User: A cysteine on a beta strand lies in the middle of the site on my target, the resolvase/invertase-type recombinase catalytic domain-containing protein from Brevibacillus laterosporus.

The target sequence is: MMDDIHIYLPNGMRVVIVEPTDRFERMEFAFKGCLQERKWHGWSTISSCGISDINITKLDKYINKMICGLITRYEHKLKEKQANIQLQAKYHGKVLTELELQMIRENKINSNGEIMK

My starting minibinder, 92 residues long, is: GGYIEIDIFYKDKNGKEFADLKIIDITDKEYKEKIKKAIEIGKRVIERLGKDSIKSIDITFDDVLPSPEKVKEIYKEAVKNGIDPKKIIIRV

This is the structural model for those sequences.
């Protein structure tokens, strides 16, 4: 059995590398990495990934890919959340003026989708 | 050198995001069989969790320029294993 490996990230999150305990995971993966954030009650797992084949001469590449993949997916989720907040702030409840509606009908919209003035 | 990365993104049994990451060295004598086995993990995810659990399968050609025939072969293997063609992403 491998002891858990804790890798701490500069943003205060961590990656914990563990042997899988789930029946499916044990059949498919040699180990898994869990991206965790610190909460007042401890650490909470946001996402995970598994690796099913280990080449000891390429171990650093596997570990680096795992960390990068976990962080990239987390950053994508944050971007999506921020985009949704911005969309709500910009458009929800908006009341178009007659002029604005006319400009939309006349296709006077810039490449960013904003009404041209 | 060169690598082929096969990444399977899915929701696990608890609805949380999970990824299976595989890096396959094209100089490995077993690399074609390793590609096949990596894609077969997608089949096992579908069997256990249903086809809607798969979010994507990303096939990345890292430090290697793929031939059209190799891309087509890998694409066919993924479809053969039940992966929705719309969820297959080829990256160079």
């Amino acid at each position: 059995m491998m002891d858990d490996i804790h890798i701490y990230l500069p943003n205060g999150m961590r990656v914990v590398i563990v042997e899988p305990t789930d029946r499916f995971e044990r059949m498919e993966f040699a180990f898994k990495g869990c991206l965790q954030e610190r909460k007042w009650h401890g650490w909470s797992t946001i996402s995970s990934c598994g690796i099913s084949d280990i080449n000891i001469t390429k171990l650093d590449k596997y570990i680096n890919k795992m960390i990068c993949g976990l962080i990239t997916r987390y950053e994508h989720k944050l971007k999506e959340k921020q985009a949704n907040i911005q969309l709500q702030a910009k458009y929800h409840g908006k009341v178009l003026t007659e002029l604005e509606l006319q400009m939309i009908r006349e296709n006077k919209i810039n490449s960013n989708g904003e009404i041209m003035k | 050198g060169g690598y082929i990365e096969i990444d399977i993104f899915y929701k696990d049994k608890n609805g949380k995001e999970f990824a299976d990451l595989k890096i396959i060295d094209i100089t490995d004598k077993e690399y074609k069989e390793k590609i096949k086995k990596a894609i077969e993990i997608g089949k096992r995810v579908i069997e256990r969790l249903g086809k809607d659990s798969i979010k994507s399968i990303d096939i990345t050609f890292d430090d290697v320029l793929p031939s059209p025939e190799k891309v087509k072969e890998i694409y066919k293997e993924a479809v053969k294993n039940g992966i929705d063609p719309k969820k297959i992403i080829i990256r160079v």

How do they fit together?

Advisor: All structures and binding outcomes here are computed, not measured. The binder's second strand pairs with the target's Ser48 and Gly50, on either side of that cysteine, Cys49, and its side chains reach the surrounding helices and loops. Each mutant is compared with the template, meaning the best design so far.

User: Does p.Asp7Tyr together with p.Arg44His reduce the binder's hold on the target?

Advisor: Yes, the predicted hold is reduced. In the template, Asp7 on the first strand forms a salt bridge with target Lys65, and Arg44 on the first helix forms one with target Glu28. The mutant has no reliable placement. Losing these charge pairs may explain it, but the substitutions cannot be judged separately.

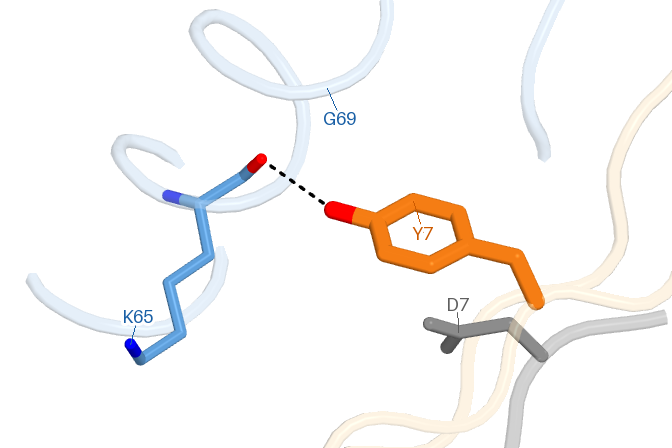
Close-up of p.Asp7Tyr near target Lys65 and Gly69, with the old side chain gray, the new one orange and target residues blue. In every panel, a dashed line is a polar contact in that particular model; the discussion ignores those that don't recur across predictions.

User: Can you tell me whether p.Asp20Ala damages the interface?

Advisor: Yes, binding likely suffers. The binder's Asp20, on the pairing strand, rests against target Phe29. Alanine offers less surface to that ring, which may be why the mutant's position becomes uncertain.

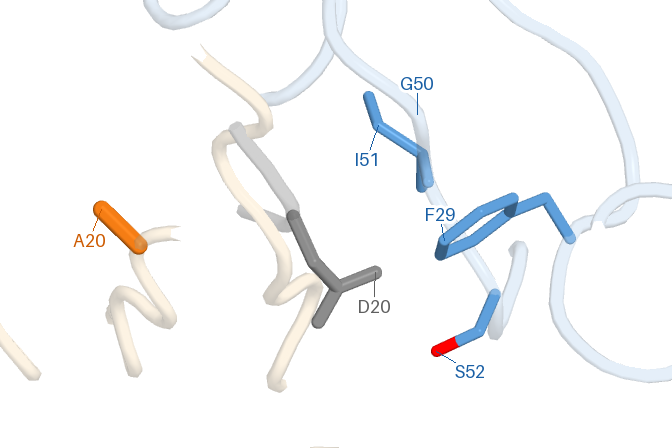
p.Asp20Ala laid onto the earlier pose, with target Phe29, Gly50, Ile51 and Ser52.

User: Tell me whether the p.Glu17Arg mutant gains or loses affinity.

Advisor: It loses predicted affinity. The binder's Glu17 pairs its backbone with target Ser48 and forms a salt bridge with target Lys77. No dependable arrangement emerges with arginine, plausibly because it brings positive charge toward the target's Lys77 and Arg73.

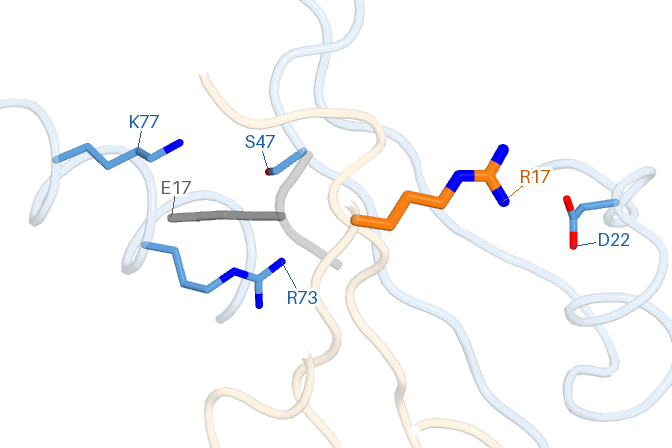
p.Glu17Arg laid onto the earlier pose, with target Asp22, Ser47, Arg73 and Lys77.

User: Does p.Tyr3Gln weaken binding?

Advisor: Yes, the predicted weakening is large. Tyr3, on the binder's first strand, lies against target Lys58 and Lys61. An aromatic ring suits the long hydrocarbon stems of lysines, and glutamine probably cannot replace that surface. How the mutant would dock is unclear.

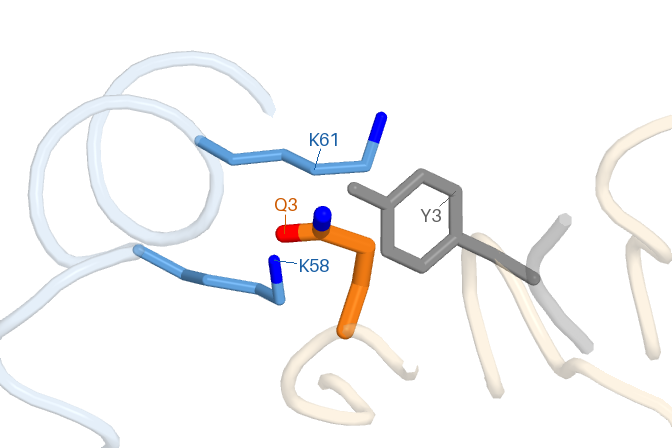
p.Tyr3Gln laid onto the earlier pose, with target Lys58 and Lys61.

User: Does p.Ile41Lys disrupt association with the target?

Advisor: No, association is predicted to be strongly promoted. Ile41, on the binder's first helix, only grazes target Glu28 and Ser52. Lysine forms a salt bridge with Glu28 and hydrogen bonds to its backbone and to Ser52, so a long, positive side chain seems to suit this polar spot.

There are apparent costs: binder Asp20 now sits near the like-charged Glu28, binder Tyr3 leaves target Lys58, and binder Lys22 loses its hydrogen bond to Ser52. Even so, this mutant becomes the template.

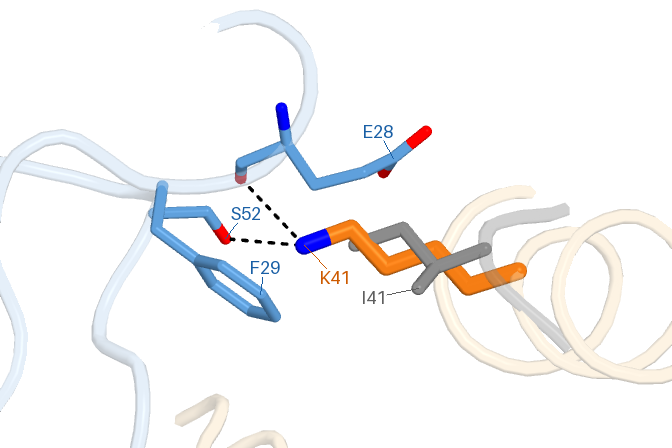
p.Ile41Lys with target Glu28, Phe29 and Ser52.

User: Is the binder improved by p.Phe18Gln?

Advisor: It appears not; predicted binding worsens sharply. Phe18, on the binder's pairing strand, nestles among target Phe29, Lys32, Ser48, Cys49 and Gly50. Glutamine makes no lasting contact and the binder docks differently, suggesting that the ring anchors the complex.

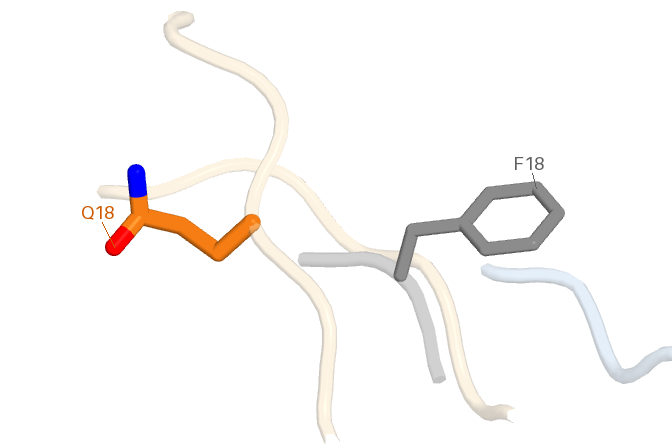
p.Phe18Gln with the old binder laid onto the new pose, where no target residue is close enough to be drawn.

User: Does p.Phe18Trp loosen the binder's hold?

Advisor: Yes, the modelled hold is much looser. Tryptophan keeps most of phenylalanine's neighbours, but leaves target Gly50 and touches target Glu25. Elsewhere, binder Glu17 and Lys41 gain packing on target Lys77 and Glu28 respectively, while a salt bridge from binder Lys13 to target Asp22 disappears. The larger ring may be unable to seat as closely against the target strand.

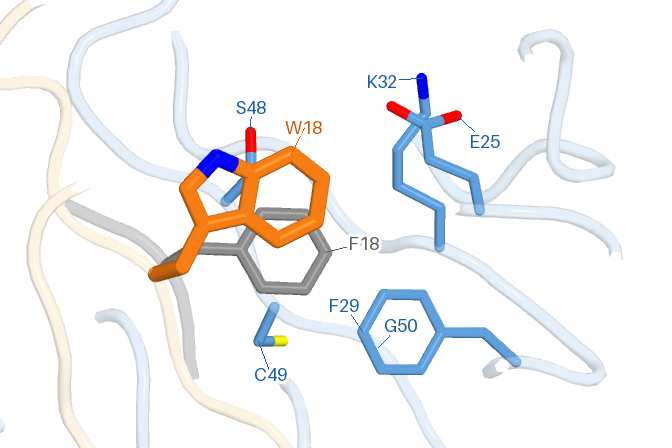
p.Phe18Trp with target Glu25, Phe29, Lys32, Ser48, Cys49 and Gly50.

User: Would p.Ile23Met damage the interface?

Advisor: Yes, binding likely suffers. Ile23, further along the binder's pairing strand, leans on Lys61, Tyr62 and Lys65 of a target helix, and its backbone hydrogen bonds to Tyr62. With methionine, the binder adopts another pose and this position has no stable contact. Isoleucine's branched, strand-favoring shape may matter as much as its hydrophobicity.

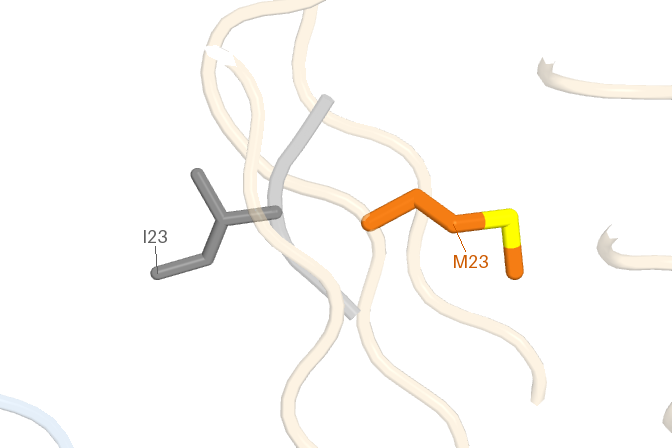
p.Ile23Met with the old binder laid onto the new pose, where no target residue is near enough to be drawn.

User: Does the mutant with p.Asp25Ala and p.Lys34Tyr gain or lose affinity?

Advisor: It loses a great deal of predicted affinity. Asp25, on the binder's second strand, forms a salt bridge with target Lys58, whereas Lys34, on its first helix, has no regular partner on the target. The mutant cannot be placed with confidence. The missing bridge is a plausible cause, though the tyrosine could also contribute.

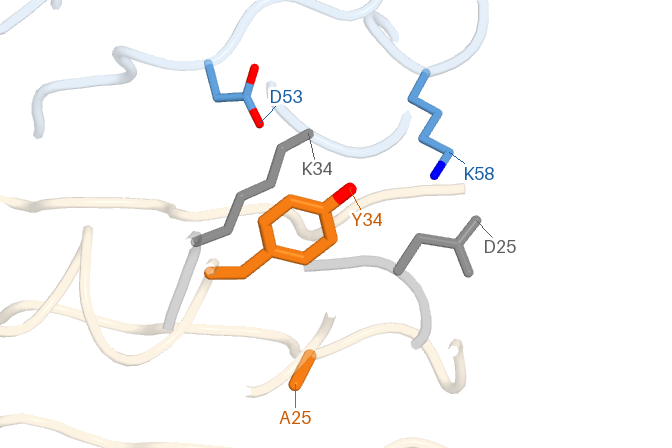
p.Asp25Ala and p.Lys34Tyr laid onto the earlier pose, with target Asp53 and Lys58.

User: Does p.Arg44Tyr weaken binding?

Advisor: Yes, markedly so in the prediction. The binder's Arg44 lies against target Glu28 and pairs with its charge, while tyrosine touches target Phe24 instead. Binder Tyr3 and Glu17 pick up packing on target Lys58 and Lys77 respectively, but that apparently cannot make up for the salt bridge.

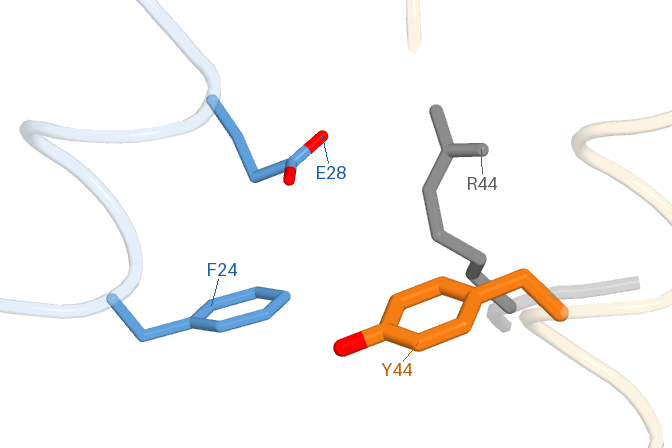
p.Arg44Tyr with target Phe24 and Glu28.

User: Does combining p.Tyr3Gln with p.Glu17Ser disrupt association?

Advisor: Yes, predicted association is severely disrupted. In this template, Tyr3 rests on target Lys61 and Glu17 pairs its backbone with target Ser48. The mutant has no trustworthy pose. Serine could in principle keep a backbone bond, and p.Tyr3Gln alone is very harmful in the starting design, so the serine's share is unknown.

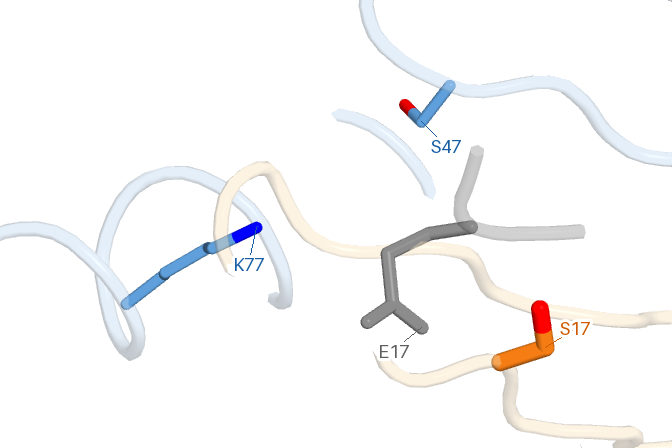
p.Glu17Ser laid onto the earlier pose, with target Ser47 and Lys77.

User: Is the binder improved by p.Phe18Tyr?

Advisor: It appears not; computed binding is far worse. The tyrosine touches and hydrogen bonds to target Glu25, but loses phenylalanine's contacts with target Lys32 and Gly50. Binder Lys13 also loses its bridge to target Asp22, and binder Arg44 its packing on target Glu28. As with tryptophan, a bigger ring leaves Gly50, which hints at a pocket sized for phenylalanine.

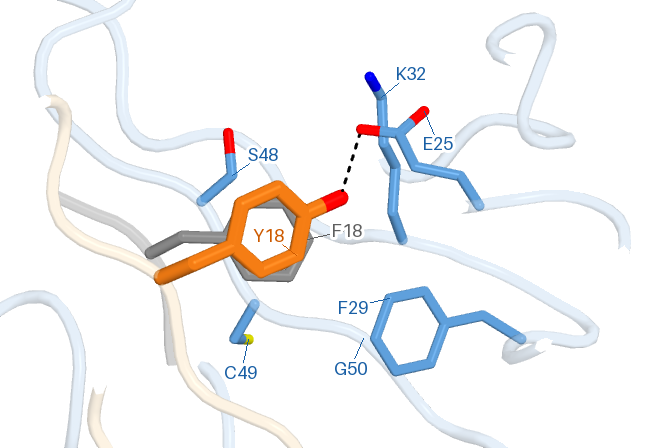
p.Phe18Tyr with target Glu25, Phe29, Lys32, Ser48, Cys49 and Gly50.

User: Do p.Glu17His and p.Lys22Arg together reduce the hold on the target?

Advisor: Yes, the expected hold is greatly reduced. Both sit on the binder's pairing strand, where Glu17 bonds through its backbone to target Ser48 and Lys22 forms a salt bridge with target Asp53. The mutant's placement is unresolved. Arginine keeps the positive charge, while histidine removes a negative one near basic target residues, but either could be responsible.

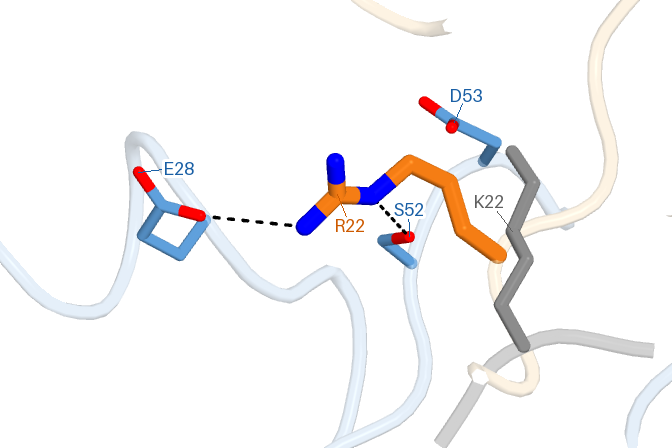
p.Lys22Arg with target Glu28, Ser52 and Asp53.

User: Can you say whether p.Phe9Trp with p.Ile23Ser damages the interface?

Advisor: Yes, binding likely suffers heavily. Phe9, on the binder's first strand, lies against target Arg73, and binder Ile23 against target Lys61, Tyr62 and Lys65. No convincing complex emerges. Serine strips away hydrophobic surface and tryptophan may crowd its neighbours, though their effects cannot be separated.

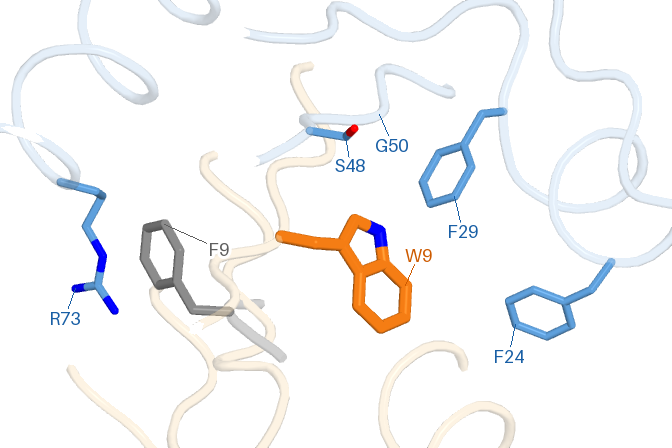
p.Phe9Trp laid onto the earlier pose, with target Phe24, Phe29, Ser48, Gly50 and Arg73.

User: Tell me whether the mutant with p.Asp7Asn and p.Asp63Asn gains or loses affinity.

Advisor: It gains predicted affinity and becomes the template, keeping Lys41. Neither binder position, 7 on the first strand or 63 in a loop, touches the target consistently before or after; Asp7's original bridge to target Lys65 is already absent in the preceding template. Elsewhere, binder Glu17 gains packing on target Lys77, and binder Asp12 comes near the like-charged target Glu25. Shedding negative charge might help, but the contacts do not explain the gain, and neither substitution can be credited alone.

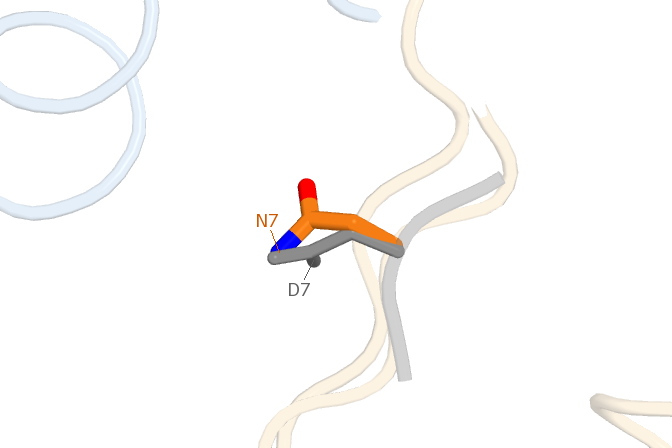
p.Asp7Asn, with no target residue close enough to be drawn.

User: Does p.Phe9Ile together with p.Lys41Ile weaken binding?

Advisor: Yes, the predicted loss is large. Binder Ile9 still touches target Arg73, as phenylalanine does, but Ile41 merely brushes target Glu28, without lysine's salt bridge and hydrogen bond. Binder Leu21 also loses contact with target Ile51 and Tyr62, and binder Glu17 its packing on target Lys77. Given the earlier gain from p.Ile41Lys alone, reversing it probably explains much of this, though Ile9 may add to it.

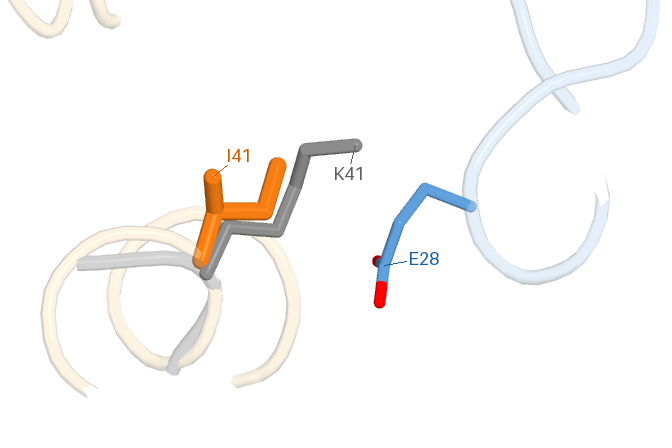
p.Lys41Ile with the old binder laid onto the new pose, beside target Glu28.

User: Which design is best overall?

Advisor: The one carrying p.Ile41Lys, p.Asp7Asn and p.Asp63Asn. It is predicted to bind far better than the starting design, with a confidently modelled interface.

Its sequence is: GGYIEINIFYKDKNGKEFADLKIIDITDKEYKEKIKKAIEKGKRVIERLGKDSIKSIDITFDNVLPSPEKVKEIYKEAVKNGIDPKKIIIRV

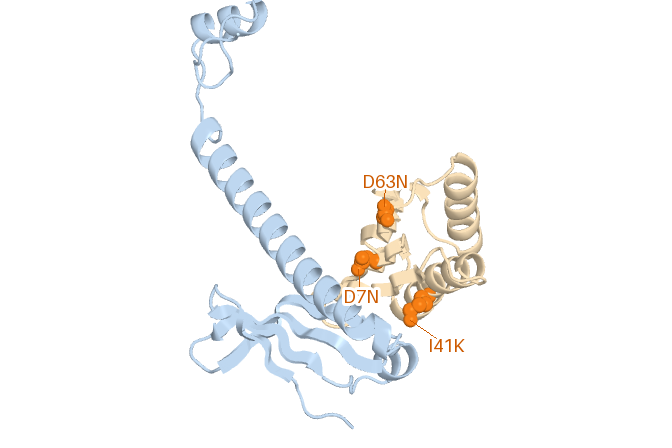
The final complex, with the target pale blue, the binder pale orange and side chains that differ from the start as orange spheres.

User: What does this target want from a binder?

Advisor: The predictions favor a strand that pairs through binder residues 17, 19 and 21 with target Ser48 and Gly50. Along it, they favor phenylalanine at 18, against target Phe29 and Gly50, and isoleucine at 23, against target Tyr62. Binder Leu21 covers target Cys49 and Met66, although no mutant tests it. On the neighbouring strand, tyrosine suits position 3, beside the target's helical lysines.

Around this core, the predictions favor complementary charges: binder Lys41 and Arg44 at target Glu28, and binder Glu17 near target Arg73 and Lys77. Binder Lys22 at target Asp53, Asp25 near target Lys58 and Phe9 on target Arg73 are reasonable to keep, and asparagine at 7 and 63 is favored, but all this rests on paired substitutions.

In the binder, the predictions argue against glutamine or a larger ring at 18, methionine at 23, glutamine at 3, alanine at 20, arginine at 17, and giving up the positive charge at 41 or 44.